# Side-chain replacements in a nanobody against a DUF3168 domain-containing protein

## The starting design and its pose

The starting design is a nanobody modelled against a mostly helical surface of a DUF3168 domain-containing protein, which it meets with its CDR loops and the adjoining framework. All structures and effects described here are computed predictions, and none has been measured.

Target sequence: MARKGLTQIELEMYAALEELMGNTIKGTFYPSEVRPLEATTEDAVLTVSNATADQIQEGRARLNIYVPDINNGGESLVPDKGRLAELEAITDTVVEKLNEADTAYTFDLFQATATIAVPGKSEHFVNIGIHFKLATFSN

Starting nanobody: EVQLVESGGGVVQPGGSLRLSCVASRIGYSINFAAWYRQTPGNQRDWLATILSGGGTSYADSVKGRFTVSRDNAKNTVYLQMNSLRPEDTALYYCRDSKNDYWGQGTLVTVSS

A model of the two together, with the target as the first chain:
Amino acid sequence: MARKGLTQIELEMYAALEELMGNTIKGTFYPSEVRPLEATTEDAVLTVSNATADQIQEGRARLNIYVPDINNGGESLVPDKGRLAELEAITDTVVEKLNEADTAYTFDLFQATATIAVPGKSEHFVNIGIHFKLATFSN
Amino acid sequence: EVQLVESGGGVVQPGGSLRLSCVASRIGYSINFAAWYRQTPGNQRDWLATILSGGGTSYADSVKGRFTVSRDNAKNTVYLQMNSLRPEDTALYYCRDSKNDYWGQGTLVTVSS
Repeated sequence: MARKGLTQIELEMYAALEELMGNTIKGTFYPSEVRPLEATTEDAVLTVSNATADQIQEGRARLNIYVPDINNGGESLVPDKGRLAELEAITDTVVEKLNEADTAYTFDLFQATATIAVPGKSEHFVNIGIHFKLATFSN
Repeated sequence: EVQLVESGGGVVQPGGSLRLSCVASRIGYSINFAAWYRQTPGNQRDWLATILSGGGTSYADSVKGRFTVSRDNAKNTVYLQMNSLRPEDTALYYCRDSKNDYWGQGTLVTVSS
């Protein structure tokens, strides 16, 4: 198999998740770091990083799902714990959809899914850490 | 305007079972991303279970193995099957279409001797 660039891998993973994200999140699913800096909507961002180039190409991807904080009757905004829990729980379905789309890949998780505060913004994101392998040959 | 309507709540003894249903009030509306929540007095609504439009399910640890969420797309209905009920499951149970932020008004479940 020929080696793939990170952009090609990202677009293939984006295509594999597009229907799931479109039926799940309230806002936009972005295939790279193009979410507007000032966005306040519930958006997903897929980013691919870390690729090795030998007979097996391996790397990591992150699916980050941003969730606005909510007013829950207090003086300040708080995390939307219900929505964050719903989204954390889709982790296995995400991996399942990726593995169904293209058998040349193997996908699994490299970490437990976590919720992380965004410094300086009233939002949190669910971070799904995906590991991939793809058989490649140098040309 | 869409209103979700829960039904199937009632009084049951510990160890018993109930099946809750959730339907949309508007004909032709499809419930997209369905979740069940419950609420006790003085507390916030707690997430219990989610069913995705494609059928994938997930559960809070407190109900995993006892509760099952399902959907019948032909009837546009989402269900929560509750087994092995305990007194601490007593609460007002809500259905939510989480993508569109529609909530029902809730159905009361009471588990007592």

Residues are numbered sequentially along each chain, without an antibody numbering scheme. On one target helix, Glu86 lies against the binder's Phe33, Ala35, Tyr37 and Trp47, hydrogen-bonds with Tyr37 and Ser98, and forms a salt bridge with Arg96. Further along, the binder's Ser58 rests on target Ala89, and its Leu52 on target Thr93. In a neighbouring segment, target Thr24 meets the binder's Phe33, the backbone of Gly22 hydrogen-bonds with Lys99, and Lys26 pairs with Asp101.

## The surface facing target Glu86 and its helix

The first design carries A35E, which replaces a small CDR1 side chain lying against target Glu86. The result is predicted to be a far looser binder than the starting design. No reliable pose emerges, but a plausible explanation is that the new glutamate crowds Glu86 and repels its negative charge. The starting sequence remains the working design, the one on which further replacements are made.

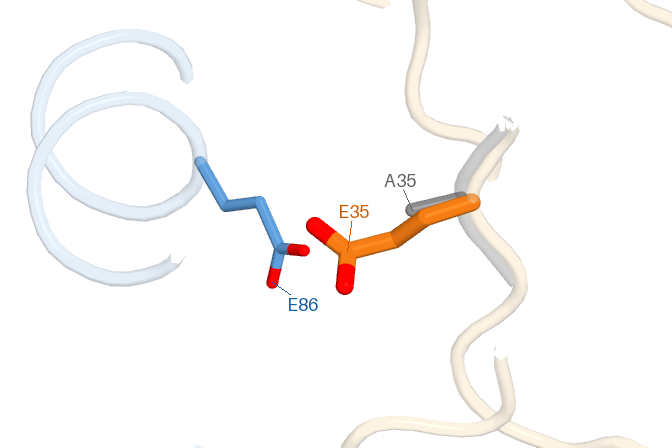
A35E laid onto the starting pose beside target Glu86, with the old side chain in gray, the new one in orange and the target in blue. Only one of the repeated predictions is pictured each time, with dashes for its possible hydrogen bonds; some don't hold up in repeat predictions, and the text doesn't count them.

F33M exchanges the CDR1 aromatic ring that touches target Thr24 and Glu86 for a flexible thioether chain. This replacement is expected to improve binding. Met33 keeps both partners, and the binder's Thr50 now also rests against Glu86. Methionine may adapt to this space more readily than a rigid ring while still providing a nonpolar surface. It enters the working design.

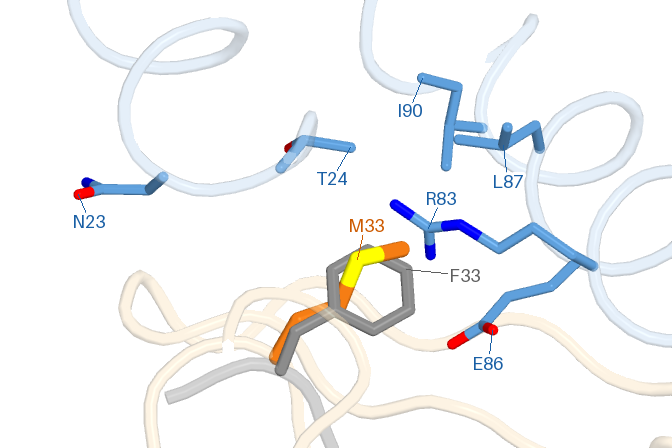
F33M among target residues including Thr24, Glu86 and Ile90.

S98A removes the CDR3 hydroxyl that hydrogen-bonds to target Glu86. Predicted binding worsens sharply, and the nanobody can no longer be placed with confidence. Because the change in size is so small, the lost hydrogen bond is the likely cause: a carboxylate enclosed by an interface needs donors in place of the water it gives up. Ser98 stays.

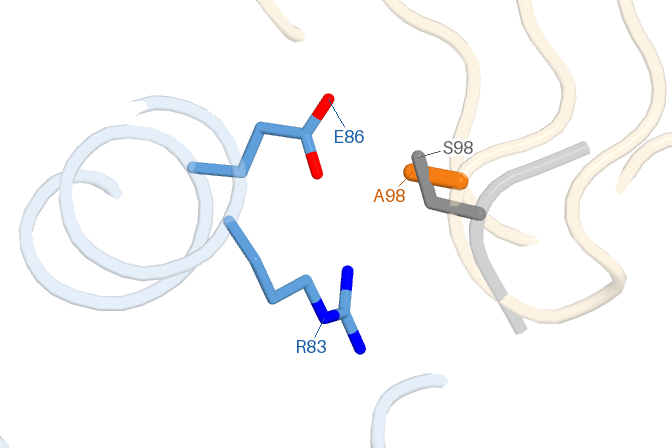
S98A beside target Arg83 and Glu86.

In CDR2, L52F puts an aromatic ring in place of the leucine resting on target Thr93. The modelled outcome is a looser binder than the working design. Phe52 contacts target Leu20 instead of Thr93, which suggests that the larger, flatter side chain cannot settle where leucine does. Leucine is retained.

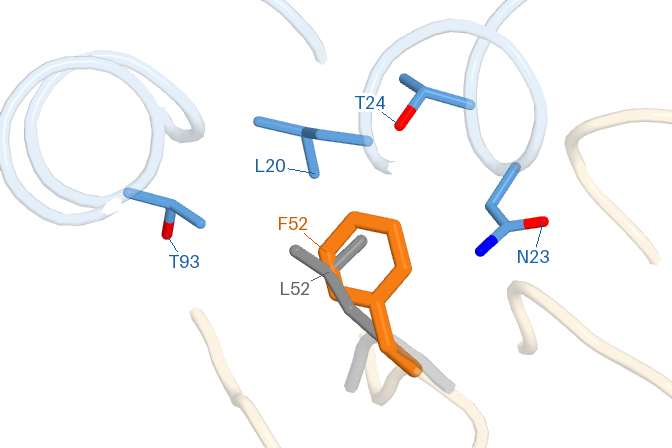
L52F with target Leu20, Asn23, Thr24 and Thr93.

T50N substitutes an amide for a CDR2 threonine that both touches and hydrogen-bonds to target Glu86. It is expected to strengthen binding. Asn50 stays against Glu86 and bonds to its backbone. The binder's Ala35 and Tyr37 regain packing against that glutamate, and Tyr37 bonds to the backbone of target Gly82. Meanwhile, binder residues Met33, Gln44 and Trp47 lose contact with target Glu86, Asn72 and Gly82, respectively. The amide may allow a better seating along the helix, and it is carried forward with Met33.

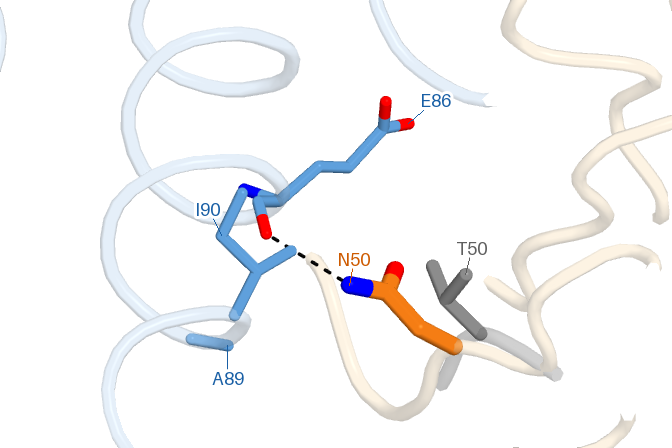
T50N beside target Glu86, Ala89 and Ile90.

## The edge at target Asn23 and the contacts around Glu86

The next design combines N32K in CDR1 with S53I in CDR2, at positions that only graze target Asn23. Computed binding improves with the pair. Both new side chains lie against Asn23, and the binder's Met33 recovers its contact with target Glu86. The larger residues probably close a gap at the edge of the interface, although their contributions cannot be separated. Both join the working design.

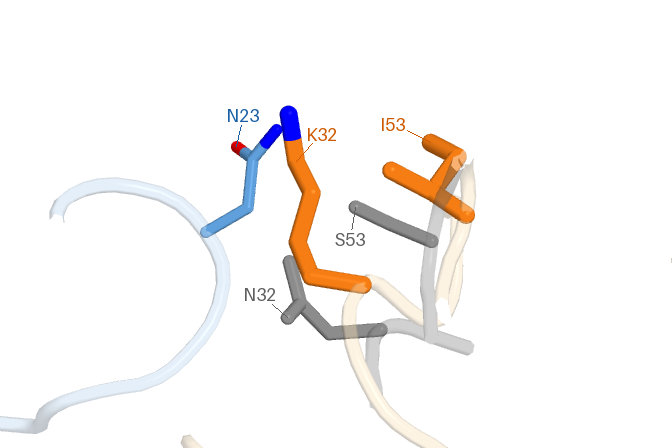
N32K and S53I with target Asn23.

S98A is now made in this altered background, where the serine still hydrogen-bonds to target Glu86. The resulting nanobody is predicted to bind far more loosely than the working design. This time a pose is obtained, with a backbone hydrogen bond between Ala98 and target Arg83 and with binder Leu52 reaching target Ile90. However, the binder's Arg96 comes close to the similarly charged Arg83, its Lys32 and Ala35 leave Asn23 and Glu86, and Tyr37 loses its bond to Gly82. The new backbone bond appears to be a poor substitute for a hydroxyl directed at the glutamate, and serine is kept.

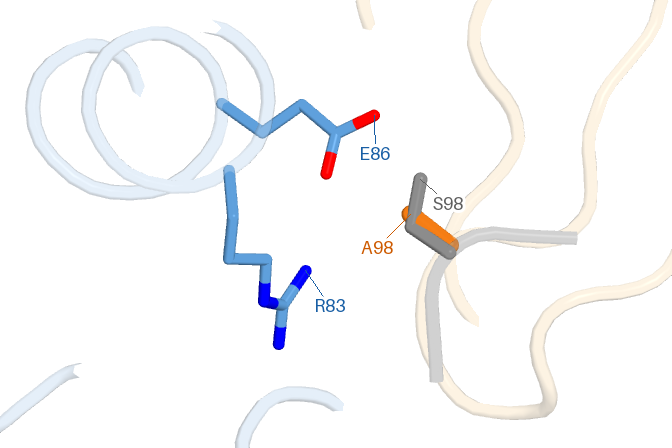
S98A in the updated background, with target Arg83 and Glu86.

I53L and S98H together alter the branching of the side chain on target Asn23 and put an imidazole in place of the hydroxyl bonded to target Glu86. They are expected to weaken binding greatly. There is no dependable pose from which to read contacts. Histidine may be too bulky to reproduce the serine's bond, in keeping with the sensitivity seen with alanine, but a cost from Leu53 cannot be excluded. Neither is adopted.

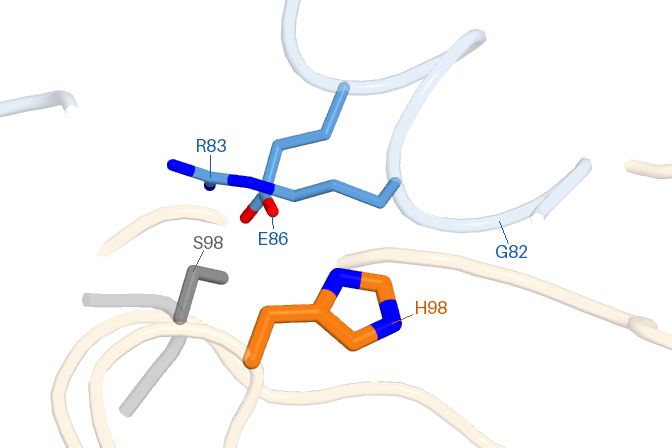
S98H near target Gly82, Arg83 and Glu86.

M33A is then paired with S98A, shortening the methionine that lies on target Thr24 and Glu86 while removing the serine's hydrogen bond to Glu86. Modelled binding worsens severely, and the placement of the nanobody is again uncertain. Since S98A alone is already very damaging in the predictions, this design says little about alanine at position 33. The working design is unchanged.

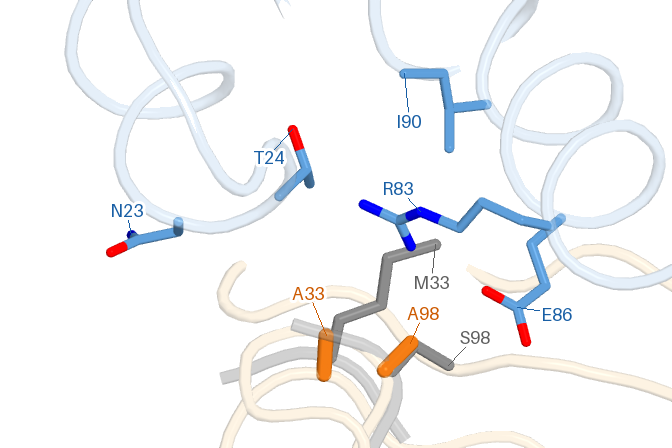
M33A and S98A laid onto the working design's pose, with target Asn23, Thr24, Arg83, Glu86 and Ile90.

N50R introduces a long, positive side chain where asparagine touches target Glu86 and bonds to its backbone. This yields a much looser predicted binder. Arg50 still touches Glu86 but forms no salt bridge with it, bonding instead to the backbone of target Ala89. The binder's Gln44 gains bonds to the backbone of target Pro79 and Lys81, while its Lys32 and Ala35 lose their packing and Tyr37 its bond to Gly82. Arginine seems too long for a site that accommodates threonine or asparagine, and may shift the whole binding face. Asn50 remains.

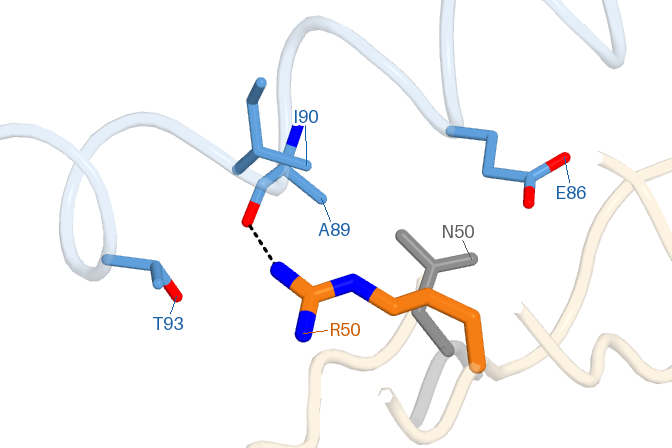
N50R with target Glu86, Ala89, Ile90 and Thr93.

K32Q and L52Q place glutamine at the positions resting on target Asn23 and Thr93, respectively. The combination is expected to weaken binding by a wide margin. Gln32 only brushes Asn23, and Gln52 makes marginal contact with target Leu20, Thr24 and Ile90. The binder's Ala35 and Tyr37 also lose packing against Glu86, although Trp47 and Asp101 gain some elsewhere. A polar amide probably suits the leucine's site poorly, but either replacement could be responsible, and both are set aside.

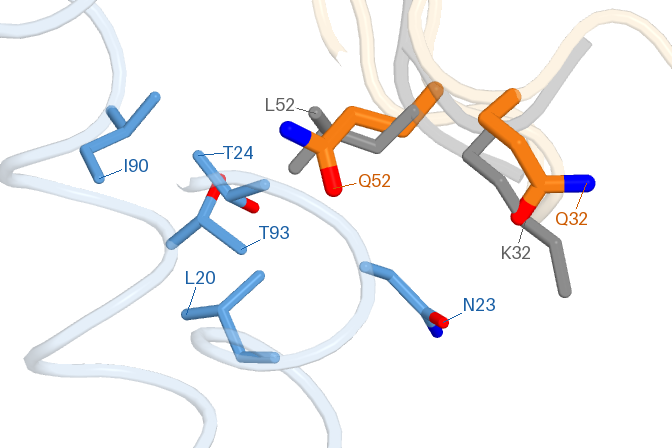
L52Q and K32Q with target Leu20, Asn23, Thr24, Ile90 and Thr93.

## The CDR2 and CDR3 flanks

S58G removes a CDR2 side chain that touches target Ala89 and bonds to its backbone. It comes with R96K in CDR3, where arginine forms a salt bridge with target Glu86 but lies near the positive target Lys26. Predicted binding improves with these replacements. Lys96 preserves the salt bridge without the close approach to Lys26, while Gly58 has little contact with Ala89. Relief of charge repulsion is a reasonable explanation, though the extra room at position 58 may also matter. Both pass into the working design.

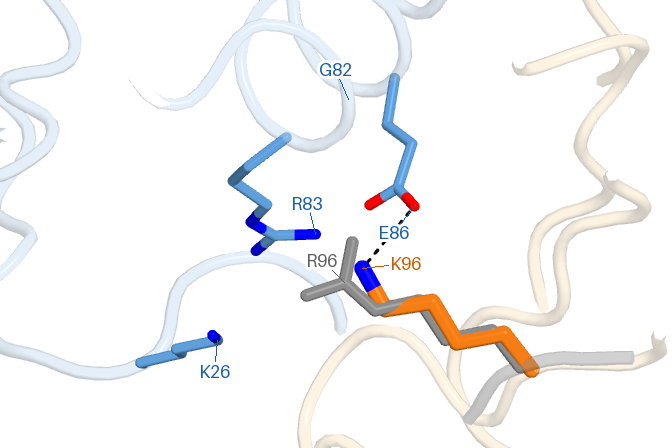
R96K among target Lys26, Gly82, Arg83 and Glu86.

L52W puts an indole in place of the leucine, which now lies against both Ile90 and Thr93 of the target. The variant is computed to be a looser binder than the working design. Trp52 spreads across target Glu19, Leu20, Thr93 and Lys97 but leaves Ile90, while the binder's Met33 and Ile53 lose contact with Glu86 and Asn23. As with phenylalanine, a ring seems to find new partners at the expense of a better existing fit. Leu52 is kept.

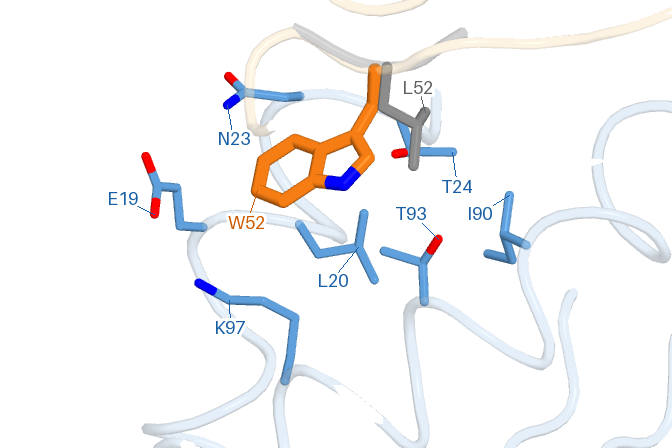
L52W with target residues including Glu19, Leu20, Ile90, Thr93 and Lys97.

G56L adds a hydrophobic side chain to a CDR2 position that scarcely reaches target Thr93. It is expected to weaken binding. Leu56 does settle against Thr93, so the contacts do not explain the result. The loop may depend on the backbone freedom of glycine, which stays in place.

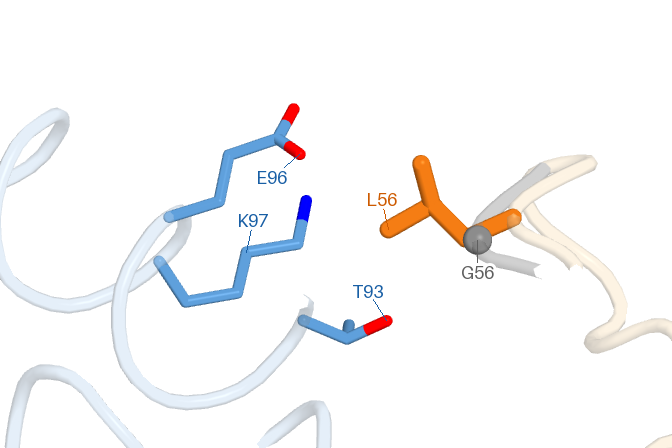
G56L near target Thr93, Glu96 and Lys97.

K99N shortens and neutralises the CDR3 residue that hydrogen-bonds to the backbone of target Gly22. Modelled binding holds at about the same level. Asn99 bonds instead to the backbone of target Asn23 and Thr24, suggesting that this segment accepts different polar partners and does not require a positive charge. With no clear gain, the working design keeps Lys99.

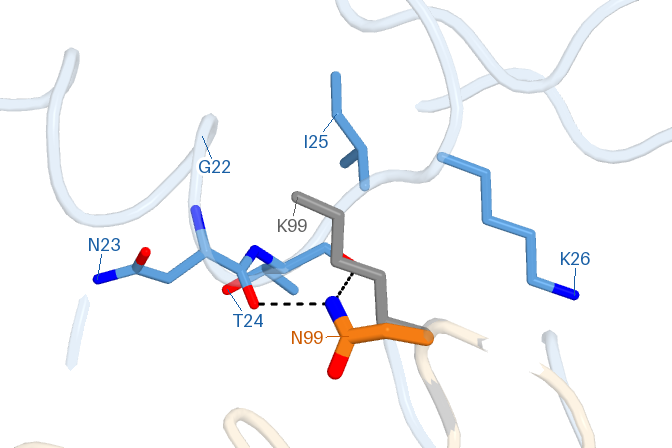
K99N alongside the target segment from Gly22 to Lys26.

G56S and G58L give side chains to the CDR2 glycines that lightly touch target Thr93 and Ala89, respectively. The result is a far looser predicted binder. Ser56 finds no consistent partner, and although Leu58 lies against target Ala89 and Ile90, the binder's Ala35 and Tyr37 lose their packing on Glu86. Leucine may wedge the surfaces apart, or the loss of Gly56 may disturb the loop, and this design cannot distinguish the two. Neither replacement is retained.

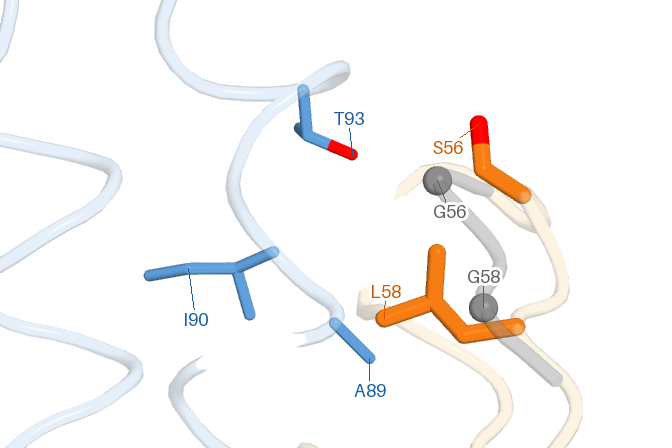
G58L and G56S with target Ala89, Ile90 and Thr93.

## The interface as a whole

The best design overall carries N32K, F33M, T50N, S53I, S58G and R96K. Its interface is modelled with confidence, and it is predicted to bind far better than the starting nanobody.

Final sequence: EVQLVESGGGVVQPGGSLRLSCVASRIGYSIKMAAWYRQTPGNQRDWLANILIGGGTGYADSVKGRFTVSRDNAKNTVYLQMNSLRPEDTALYYCKDSKNDYWGQGTLVTVSS

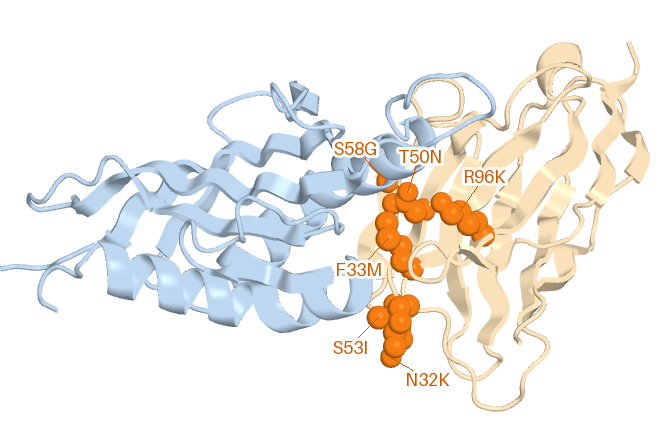
The final complex, with the target in pale blue, the binder in pale orange and the side chains that differ from the start as orange spheres.

Above all, the predictions favour a binder that fits closely around target Glu86 and satisfies its polar groups. In the binder, this means hydroxyls at Ser98 and Tyr37, a positive charge at Lys96, a compact amide at Asn50, and nonpolar packing from the flexible Met33, the small Ala35 and the aromatic Trp47. The roles of Tyr37 and Trp47 rest on modelled contacts alone, as does that of Asp101 opposite target Lys26.

Around this centre, they favour a medium-sized aliphatic residue at binder position 52 against target Ile90 and Thr93, side chains at 32 and 53 large enough to reach target Asn23, and glycine at 56 and, less certainly, 58. Position 99 accepts either lysine or asparagine. They disfavour losing the Ser98 hydroxyl, an acid at 35, arginine at 50, aromatic rings at 52 and added bulk in the glycine-rich part of CDR2. New contacts at the periphery are generally not expected to make up for a disturbed fit around Glu86.